Side-chain changes in a minibinder against HypA

The starting design was a 71-residue minibinder, modelled lying across the N-terminal helix and the C-terminal strand of its target, the hydrogenase maturation factor HypA from Halodesulfovibrio. All structures here were predicted and all binding outcomes inferred from them, with nothing measured.

Target sequence: MHELAITQSMITIVNETVKGKDVIVREIRIEIGQHTCIEKHTLEGCFEICTENTPLKGVQLTFIDVPASWKCSECHYTFEKRIGDTCPRCSNINLTMVTGRELQVKSLEVEPVNKDDSYGN

Starting binder sequence: VILRFRDLKGNLHAVDLSQLEYKPIKNGRPRVEGIEVRFWYDDEKDQAFMSYTDKNGETIEAIADFKNLSQ

The predicted pose of the binder on its target:
């Protein structure tokens, strides 16, 4: 499952980012484009499974939607509302999507580990 | 420990993501930004990919596979 491989990679990146810093990751903010082939619900499920027995158990996922946008190759006009197959400025059909395929861990929010609640046996 | 991965040309890389700085936010927990790793899926290759962009703007592409990242 493609979401599983991506989820495992994201978790590895999160863990390496905070390694050695005595913090708890409370929120992972994920930038996701409107036109990715990745389902949010599936990512959430994969995260839950992959973090079940780790310090990331119960981490909050926040998705940041990135709207699709296009650029006309002829007049270089950039627009987000695509009503048809043509550039709204010059009517050419050579349009390239410039946003909308993002999938990235945008940021983490953490909490210092100086409390006794870090022993989750 | 260091994120280790093999790029698309077969070269091994080591990146220390723990060097990113925490930035305070007024009403919340410290936030880590600047994690310049992106993912995508290629239907033709049936493969998930990732790219890392360093602070010089150089992009390294690799397979987004747990075995590739954790070794």
């Amino acid at each position: 499952m493609h979401e599983l491989a991506i989820t495992q990679s994201m978790i590895t990146i999160v863990n390496e980012t905070v390694k050695g810093k005595d913090v708890i990751v409370r929120e992972i903010r994920i930038e996701i484009g409107q036109h990715t082939c990745i389902e949010k619900h599936t990512l959430e499920g994969c995260f839950e499974i992959c973090t079940e027995n780790t310090p990331l158990k119960g981490v909050q996922l926040t998705f940041i939607d990135v709207p699709a946008s296009w650029k006309c190759s002829e007049c270089h006009y950039t627009f987000e509302k695509r009503i048809g197959d043509t550039c709204p400025r010059c009517s050419n059909i050579n349009l390239t999507m410039v946003t909308g395929r993002e999938l990235q861990v945008k940021s983490l929010e953490v909490e210092p580990v100086n409390k006794d609640d870090s022993y989750g046996n | 420990v260091i994120l280790r991965f093999r790029d698309l040309k077969g070269n091994l890389h080591a990146v220390d993501l723990s060097q990113l700085e925490y930035k305070p936010i007024k009403n919340g927990r410290p936030r880590v930004e600047g994690i310049e790793v992106r993912f995508w899926y290629d239907d033709e290759k049936d493969q998930a990919f990732m790219s890392y962009t360093d602070k010089n703007g150089e992009t390294i592409e690799a397979i987004a596979d747990f075995k590739n990242l954790s070794q």

Binder Pro30, Val32 and Phe39 made main-chain hydrogen bonds with target Val110, Leu108 and Leu103, respectively. Binder Leu17, Val37 and Phe39 covered the target helix between Ile6 and Thr17, while binder Arg29 and Arg31 lay among the mixed charges of the target's sheet. Each design was built on and compared with the best one so far, which I call the template.

R31F likely disfavored complex formation, and by a wide margin. Binder Arg31 had rested against target Ser107 and formed a salt bridge with Glu109, despite the like charge of the target's own Arg29 nearby. The variant could not be placed reliably on the target, so there were no new contacts to read. A large hydrophobic ring may be a poor match for this polar patch.

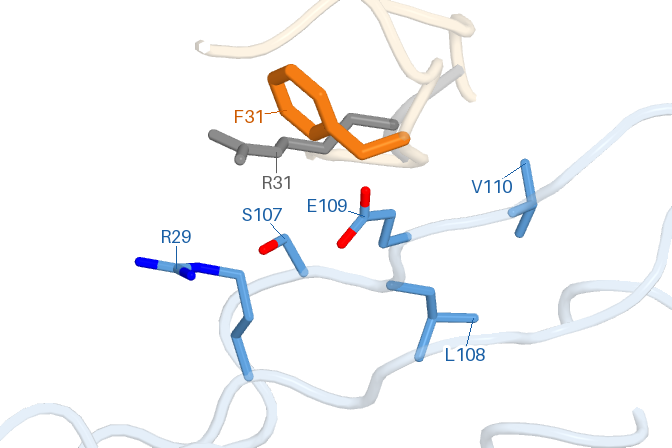
R31F near target Arg29, Ser107 and Glu109, with the old side chain in gray, the new one in orange and target residues in blue. Each close-up shows one of several predicted models, with close polar atoms joined by dashes; the description keeps to bonds found in a majority of the models.

The predicted interaction between the target and the Y22F variant was essentially unaffected, and the template stayed. In its binder loop, Tyr22 had leaned on target Val23 and Val110. Phenylalanine did the same and also reached Lys21, suggesting that the ring could do this job without the hydroxyl.

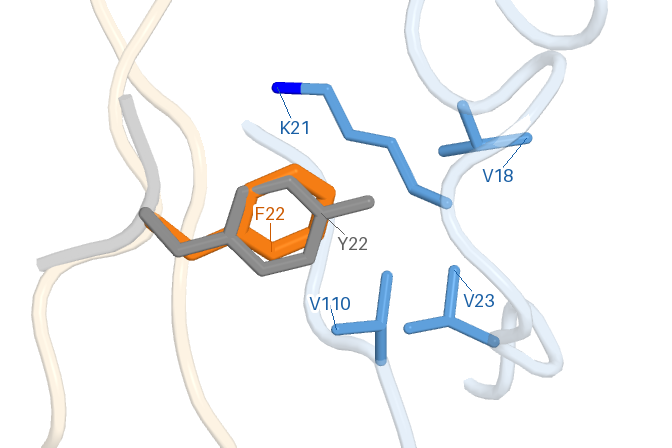
Y22F beside target Val18, Lys21, Val23 and Val110.

With P30L present, the binder's hold on the target was predicted to tighten, and this design became the template. Leucine, like proline, touched target Val110 and hydrogen-bonded to its backbone. Nearby, binder Arg29 gained a salt bridge to target Glu27 and lost its charge clash with Arg26. Proline lacks an amide hydrogen and restricts the backbone, so replacing it may have let this binder strand pair more comfortably with the target's.

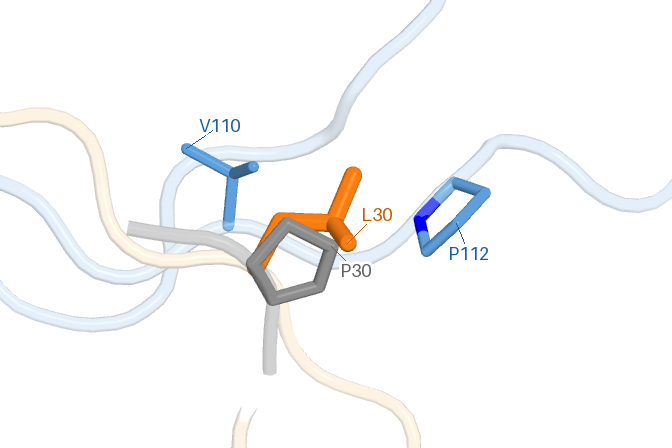
P30L with target Val110 and Pro112.

F39M likely left complex formation unaffected and was not kept. From its strand, binder Phe39 had contacted target Ser9, Met10, Ile13 and Leu103. Methionine gave up the packing against Leu103 but retained the main-chain bond to it, along with the helix contacts. A flexible hydrophobic chain apparently served about as well as the ring.

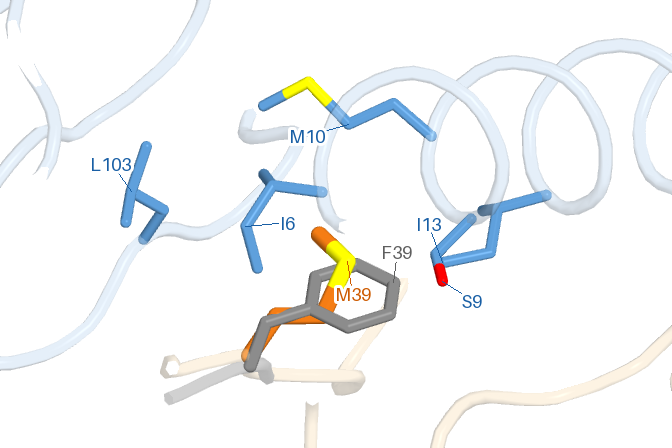
F39M among target Ile6, Ser9, Met10, Ile13 and Leu103.

The modelled interaction with the V32Y variant suffered, so valine stayed. Binder Val32 had contributed a backbone pairing with target Leu108. Tyrosine preserved it and reached target Thr17, Lys21 and Val110, but binder Leu17 came off Thr17, and binder Tyr22 off Lys21 and Val110. The ring seems to have displaced neighbors from a surface they already covered.

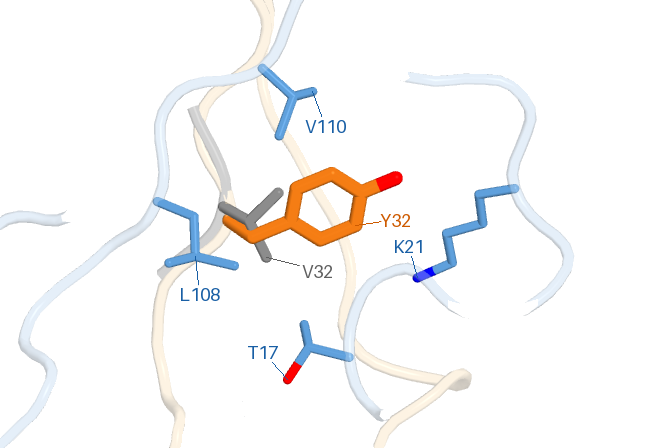
V32Y against target Thr17, Lys21, Leu108 and Val110.

With I35R/D46L, the binder's hold was expected to loosen sharply, and the pair was dropped. Binder Ile35, in a loop, had lain against target Thr17 and Leu108, with its backbone bonded to Gln104; arginine only grazed Val105. Binder Asp46 had brushed target His2, and leucine there found no consistent partner. Putting a charge on the nonpolar surface around Leu108 is a plausible cause, but neither change was tested alone.

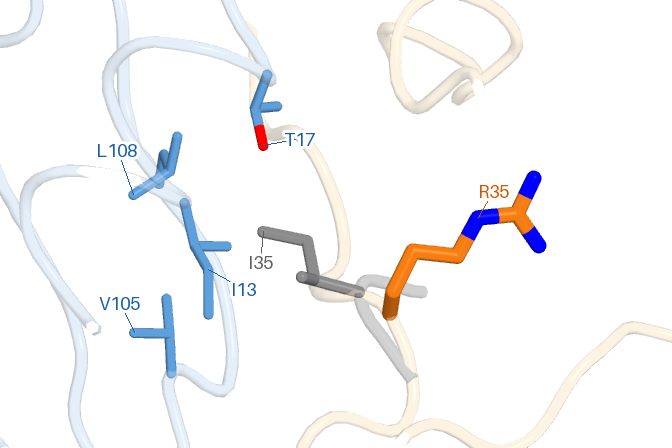
I35R with target Ile13, Thr17, Val105 and Leu108.

V32I/F39L likely made little difference to complex formation, and the template stood. Binder Ile32 added side-chain contact with target Thr17, Leu108 and Val110, while binder Leu39 kept the phenylalanine's partners and added target Ile6. Both backbone pairings survived, although binder Ala64 lost a hydrogen bond to target Ser9. These conservative hydrophobic changes appeared to fit without net benefit.

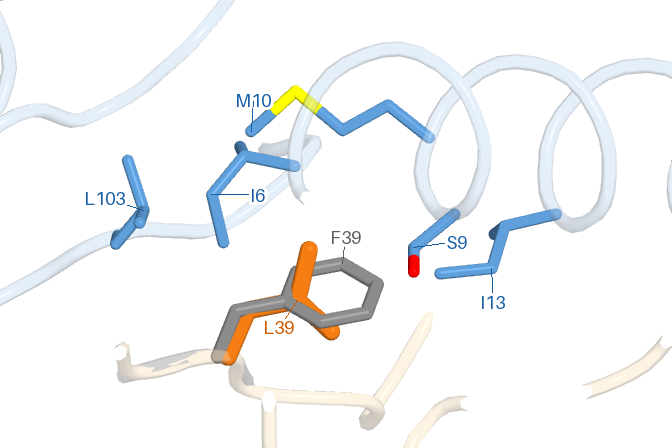
F39L among target Ile6, Ser9, Met10, Ile13 and Leu103.

The computed interaction with the L3Y variant was about the same, and the change was set aside. Leu3, on the binder's first strand, had touched target Ile13, whereas tyrosine made no lasting contact with the target. That leucine contact was presumably dispensable.

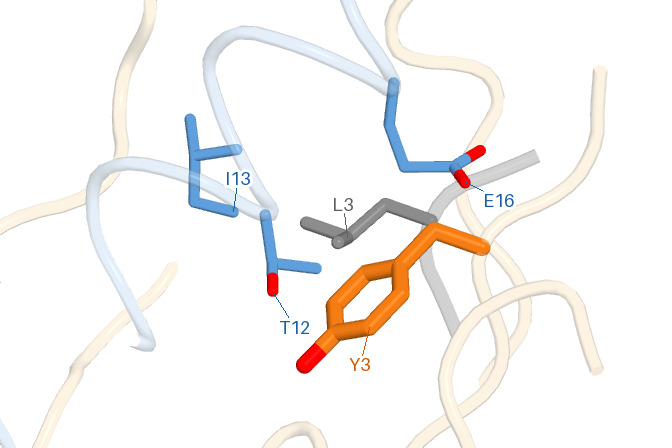
L3Y near target Thr12, Ile13 and Glu16.

With Y22F, now on the template carrying Leu30, the binder's grip was predicted to hold steady, and tyrosine stayed. Phenylalanine retained target Lys21 and Val110 and added Thr17 and Val18, while binder Arg29 lost its salt bridge to target Glu27. Again the hydroxyl seemed to matter little.

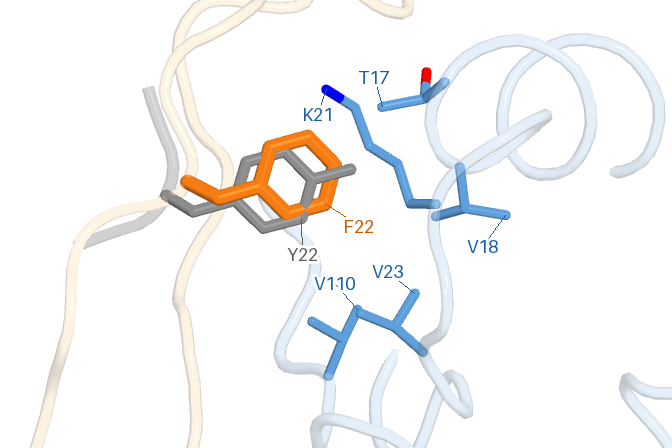
Y22F with target Thr17, Val18, Lys21, Val23 and Val110.

R29V likely left complex formation much as it was and was not adopted. Binder Arg29 had formed salt bridges with target Glu27, Glu109 and Glu111, whereas valine merely skimmed the target strand from Glu109 to Glu111. The contacts alone would have suggested a loss. Surface salt bridges often yield little net energy because water solvates the separated charges well, which may apply here.

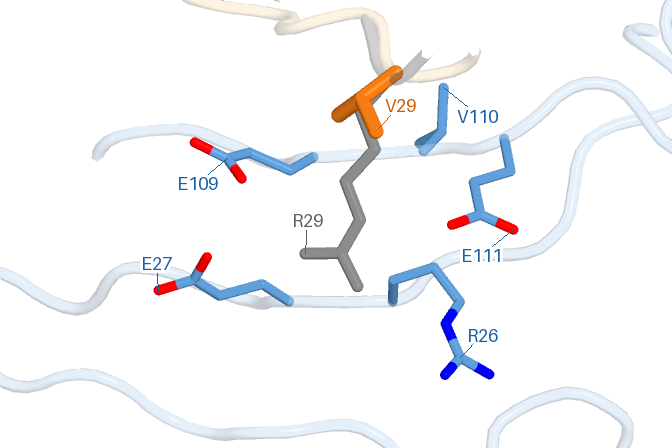
Binder R29V facing target Arg26, Glu27, Glu109, Val110 and Glu111.

The predicted interaction with the I25Y variant hardly moved, leaving the template in place. Both side chains at this binder strand position rested on target Glu109. The larger ring found no additional partner, which may be why it brought no advantage.

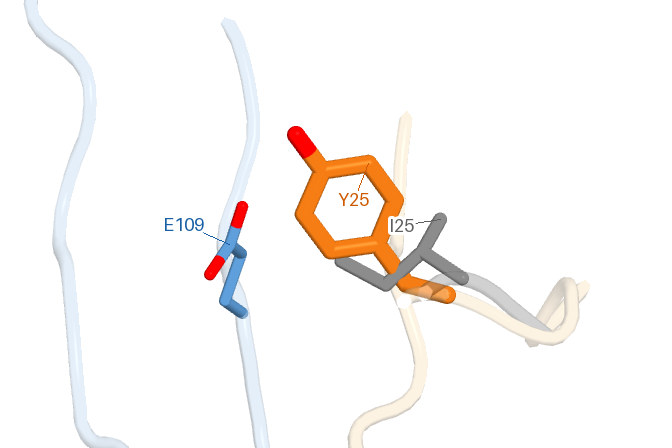
I25Y beside target Glu109.

Once V37F was present, the modelled hold tightened, and the change was carried forward. Valine and phenylalanine both reached from the binder strand to target Ile13. Elsewhere, binder Ala48 gained contact with target Ile6, and binder Asp43 lost a hydrogen bond to target His2. Since position 37 acquired no new partner, my inference is that the ring covered the hydrophobic side of the helix more fully.

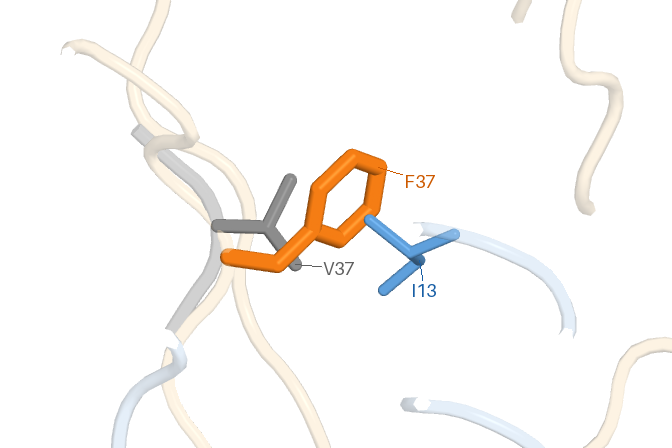
V37F against target Ile13.

V1G/F66P likely favored complex formation, and both changes entered the template. Binder Val1 had leaned on target Glu16 and Lys19. Glycine instead hydrogen-bonded to Glu16 through its backbone, as did the neighboring binder Ile2. In the binder's C-terminal loop, Phe66 had covered target Ser9, Thr12 and Ile13, whereas proline sat earlier on the helix, at Ala5 and Gln8. A more flexible N-terminus, a reseated loop or both could account for the gain.

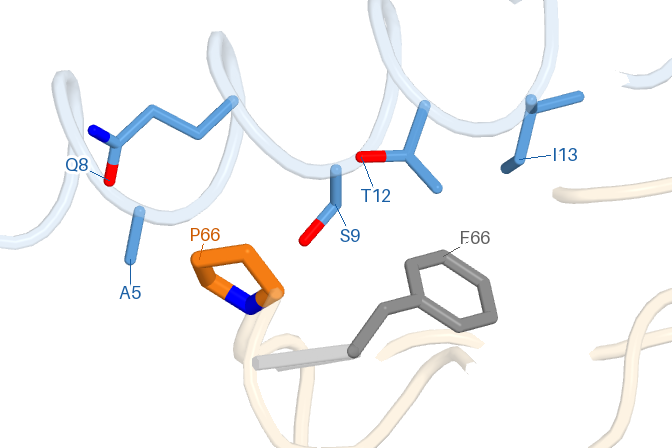
F66P along target Ala5, Gln8, Ser9, Thr12 and Ile13.

The computed interaction with the L30I variant was practically unchanged, so leucine remained. Isoleucine kept the packing and main-chain bond with target Val110 and also touched Pro112. This fitted the idea that the earlier gain at binder position 30 owed more to removing proline than to the exact shape of leucine.

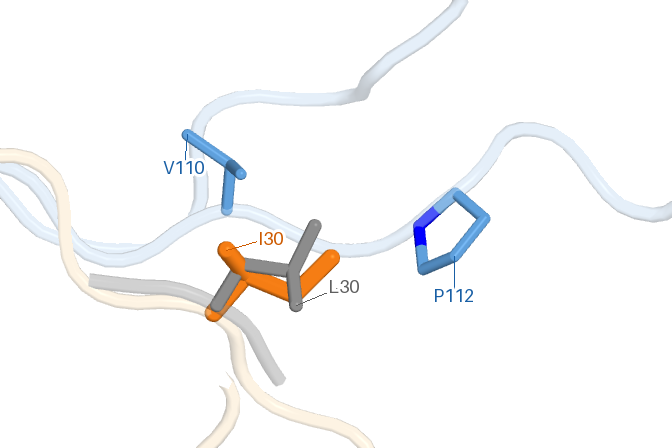
L30I with target Val110 and Pro112.

With I2R/S18W, the binder's hold was expected to stay about level, and neither change was kept. Before and after, binder position 2 bonded to target Glu16 and binder position 18 to target Lys21. Both used their main chains, which probably explains why such different side chains were tolerated.

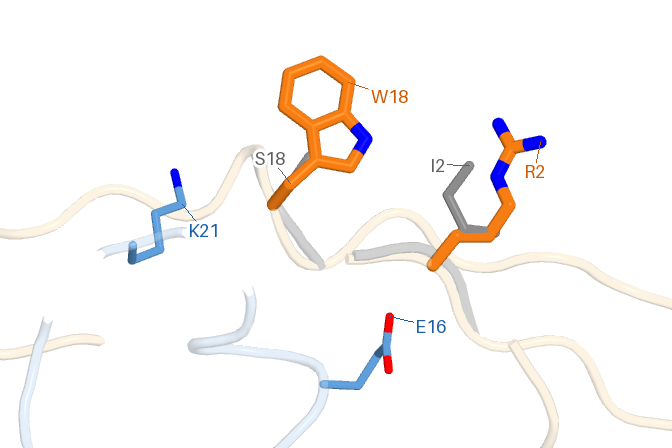
I2R/S18W near target Glu16 and Lys21.

I2K/R31G likely had little effect on complex formation, and the template was retained. Binder Lys2 only brushed target Glu16, where isoleucine had made a backbone hydrogen bond. Binder Gly31 lost the arginine's contact with target Ser107 and its salt bridge to Glu109, leaving a faint touch on Leu108. Unless the lysine compensated, that bridge was dispensable, which points to the incoming ring as the trouble in R31F.

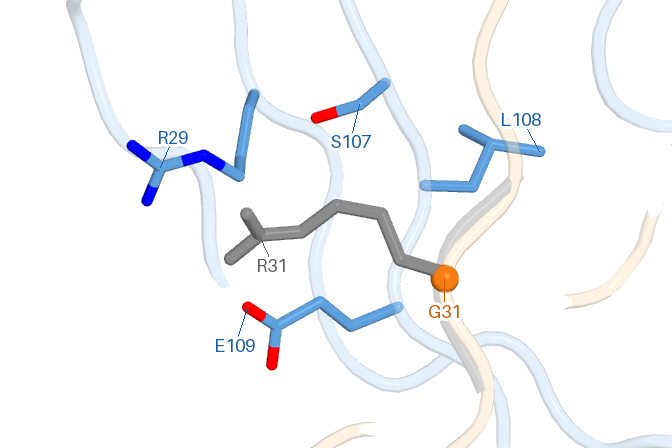
R31G near target Arg29, Ser107, Leu108 and Glu109.

The modelled interaction with the I25V/Y41F variant neither benefited nor suffered appreciably, and the pair was left out. The shorter binder Val25 scarcely reached target Glu109, on which isoleucine had rested, while binder Phe41 lay against target His2 just as tyrosine had. Neither the lost methyl nor the lost hydroxyl appeared important.

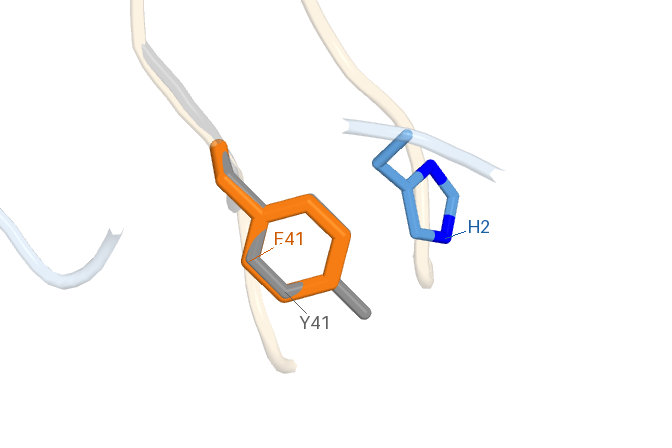
Y41F beside target His2.

With V32I alone, the predicted grip held, and valine stayed in the template. Isoleucine kept the backbone pairing with target Leu108 and added packing against Leu108 and Val110. There seemed to be room for an extra methyl group at this strand position, though no reward for it.

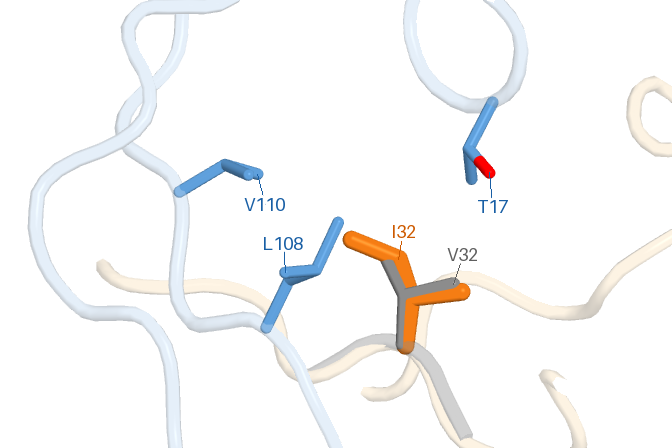
V32I with target Thr17, Leu108 and Val110.

The best design overall carried V1G/P30L/V37F/F66P. It ranked far above the start, and its interface was predicted with confidence.

Final binder sequence: GILRFRDLKGNLHAVDLSQLEYKPIKNGRLRVEGIEFRFWYDDEKDQAFMSYTDKNGETIEAIADPKNLSQ

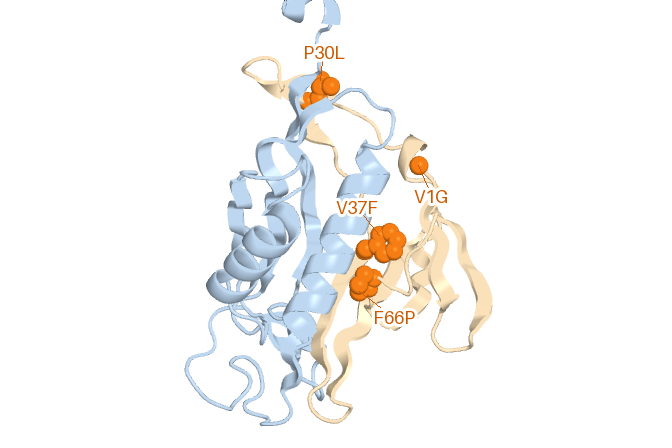
The final complex, with the target in pale blue, the binder in pale orange and the side chains that differ from the start as orange spheres.

Taken together, the predictions favor a binder that pairs its backbone with HypA's C-terminal strand and covers the adjoining helix with hydrophobic side chains. Binder positions 30, 32 and 39 carry the pairing, to target Val110, Leu108 and Leu103. They favor leucine or isoleucine over proline at 30, a compact valine or isoleucine at 32, and accept phenylalanine, methionine or probably leucine at 39. On the helix, they favor phenylalanine at binder position 37 against target Ile13, and binder Gly1 with Pro66, supported only as a pair. Either tyrosine or phenylalanine serves at binder position 22, and the salt bridges from binder positions 29 and 31 appear optional. The changes to avoid in the binder are phenylalanine at 31, tyrosine at 32, and arginine at 35 together with leucine at 46, so the hydrophobic Ile35 is best left against target Leu108.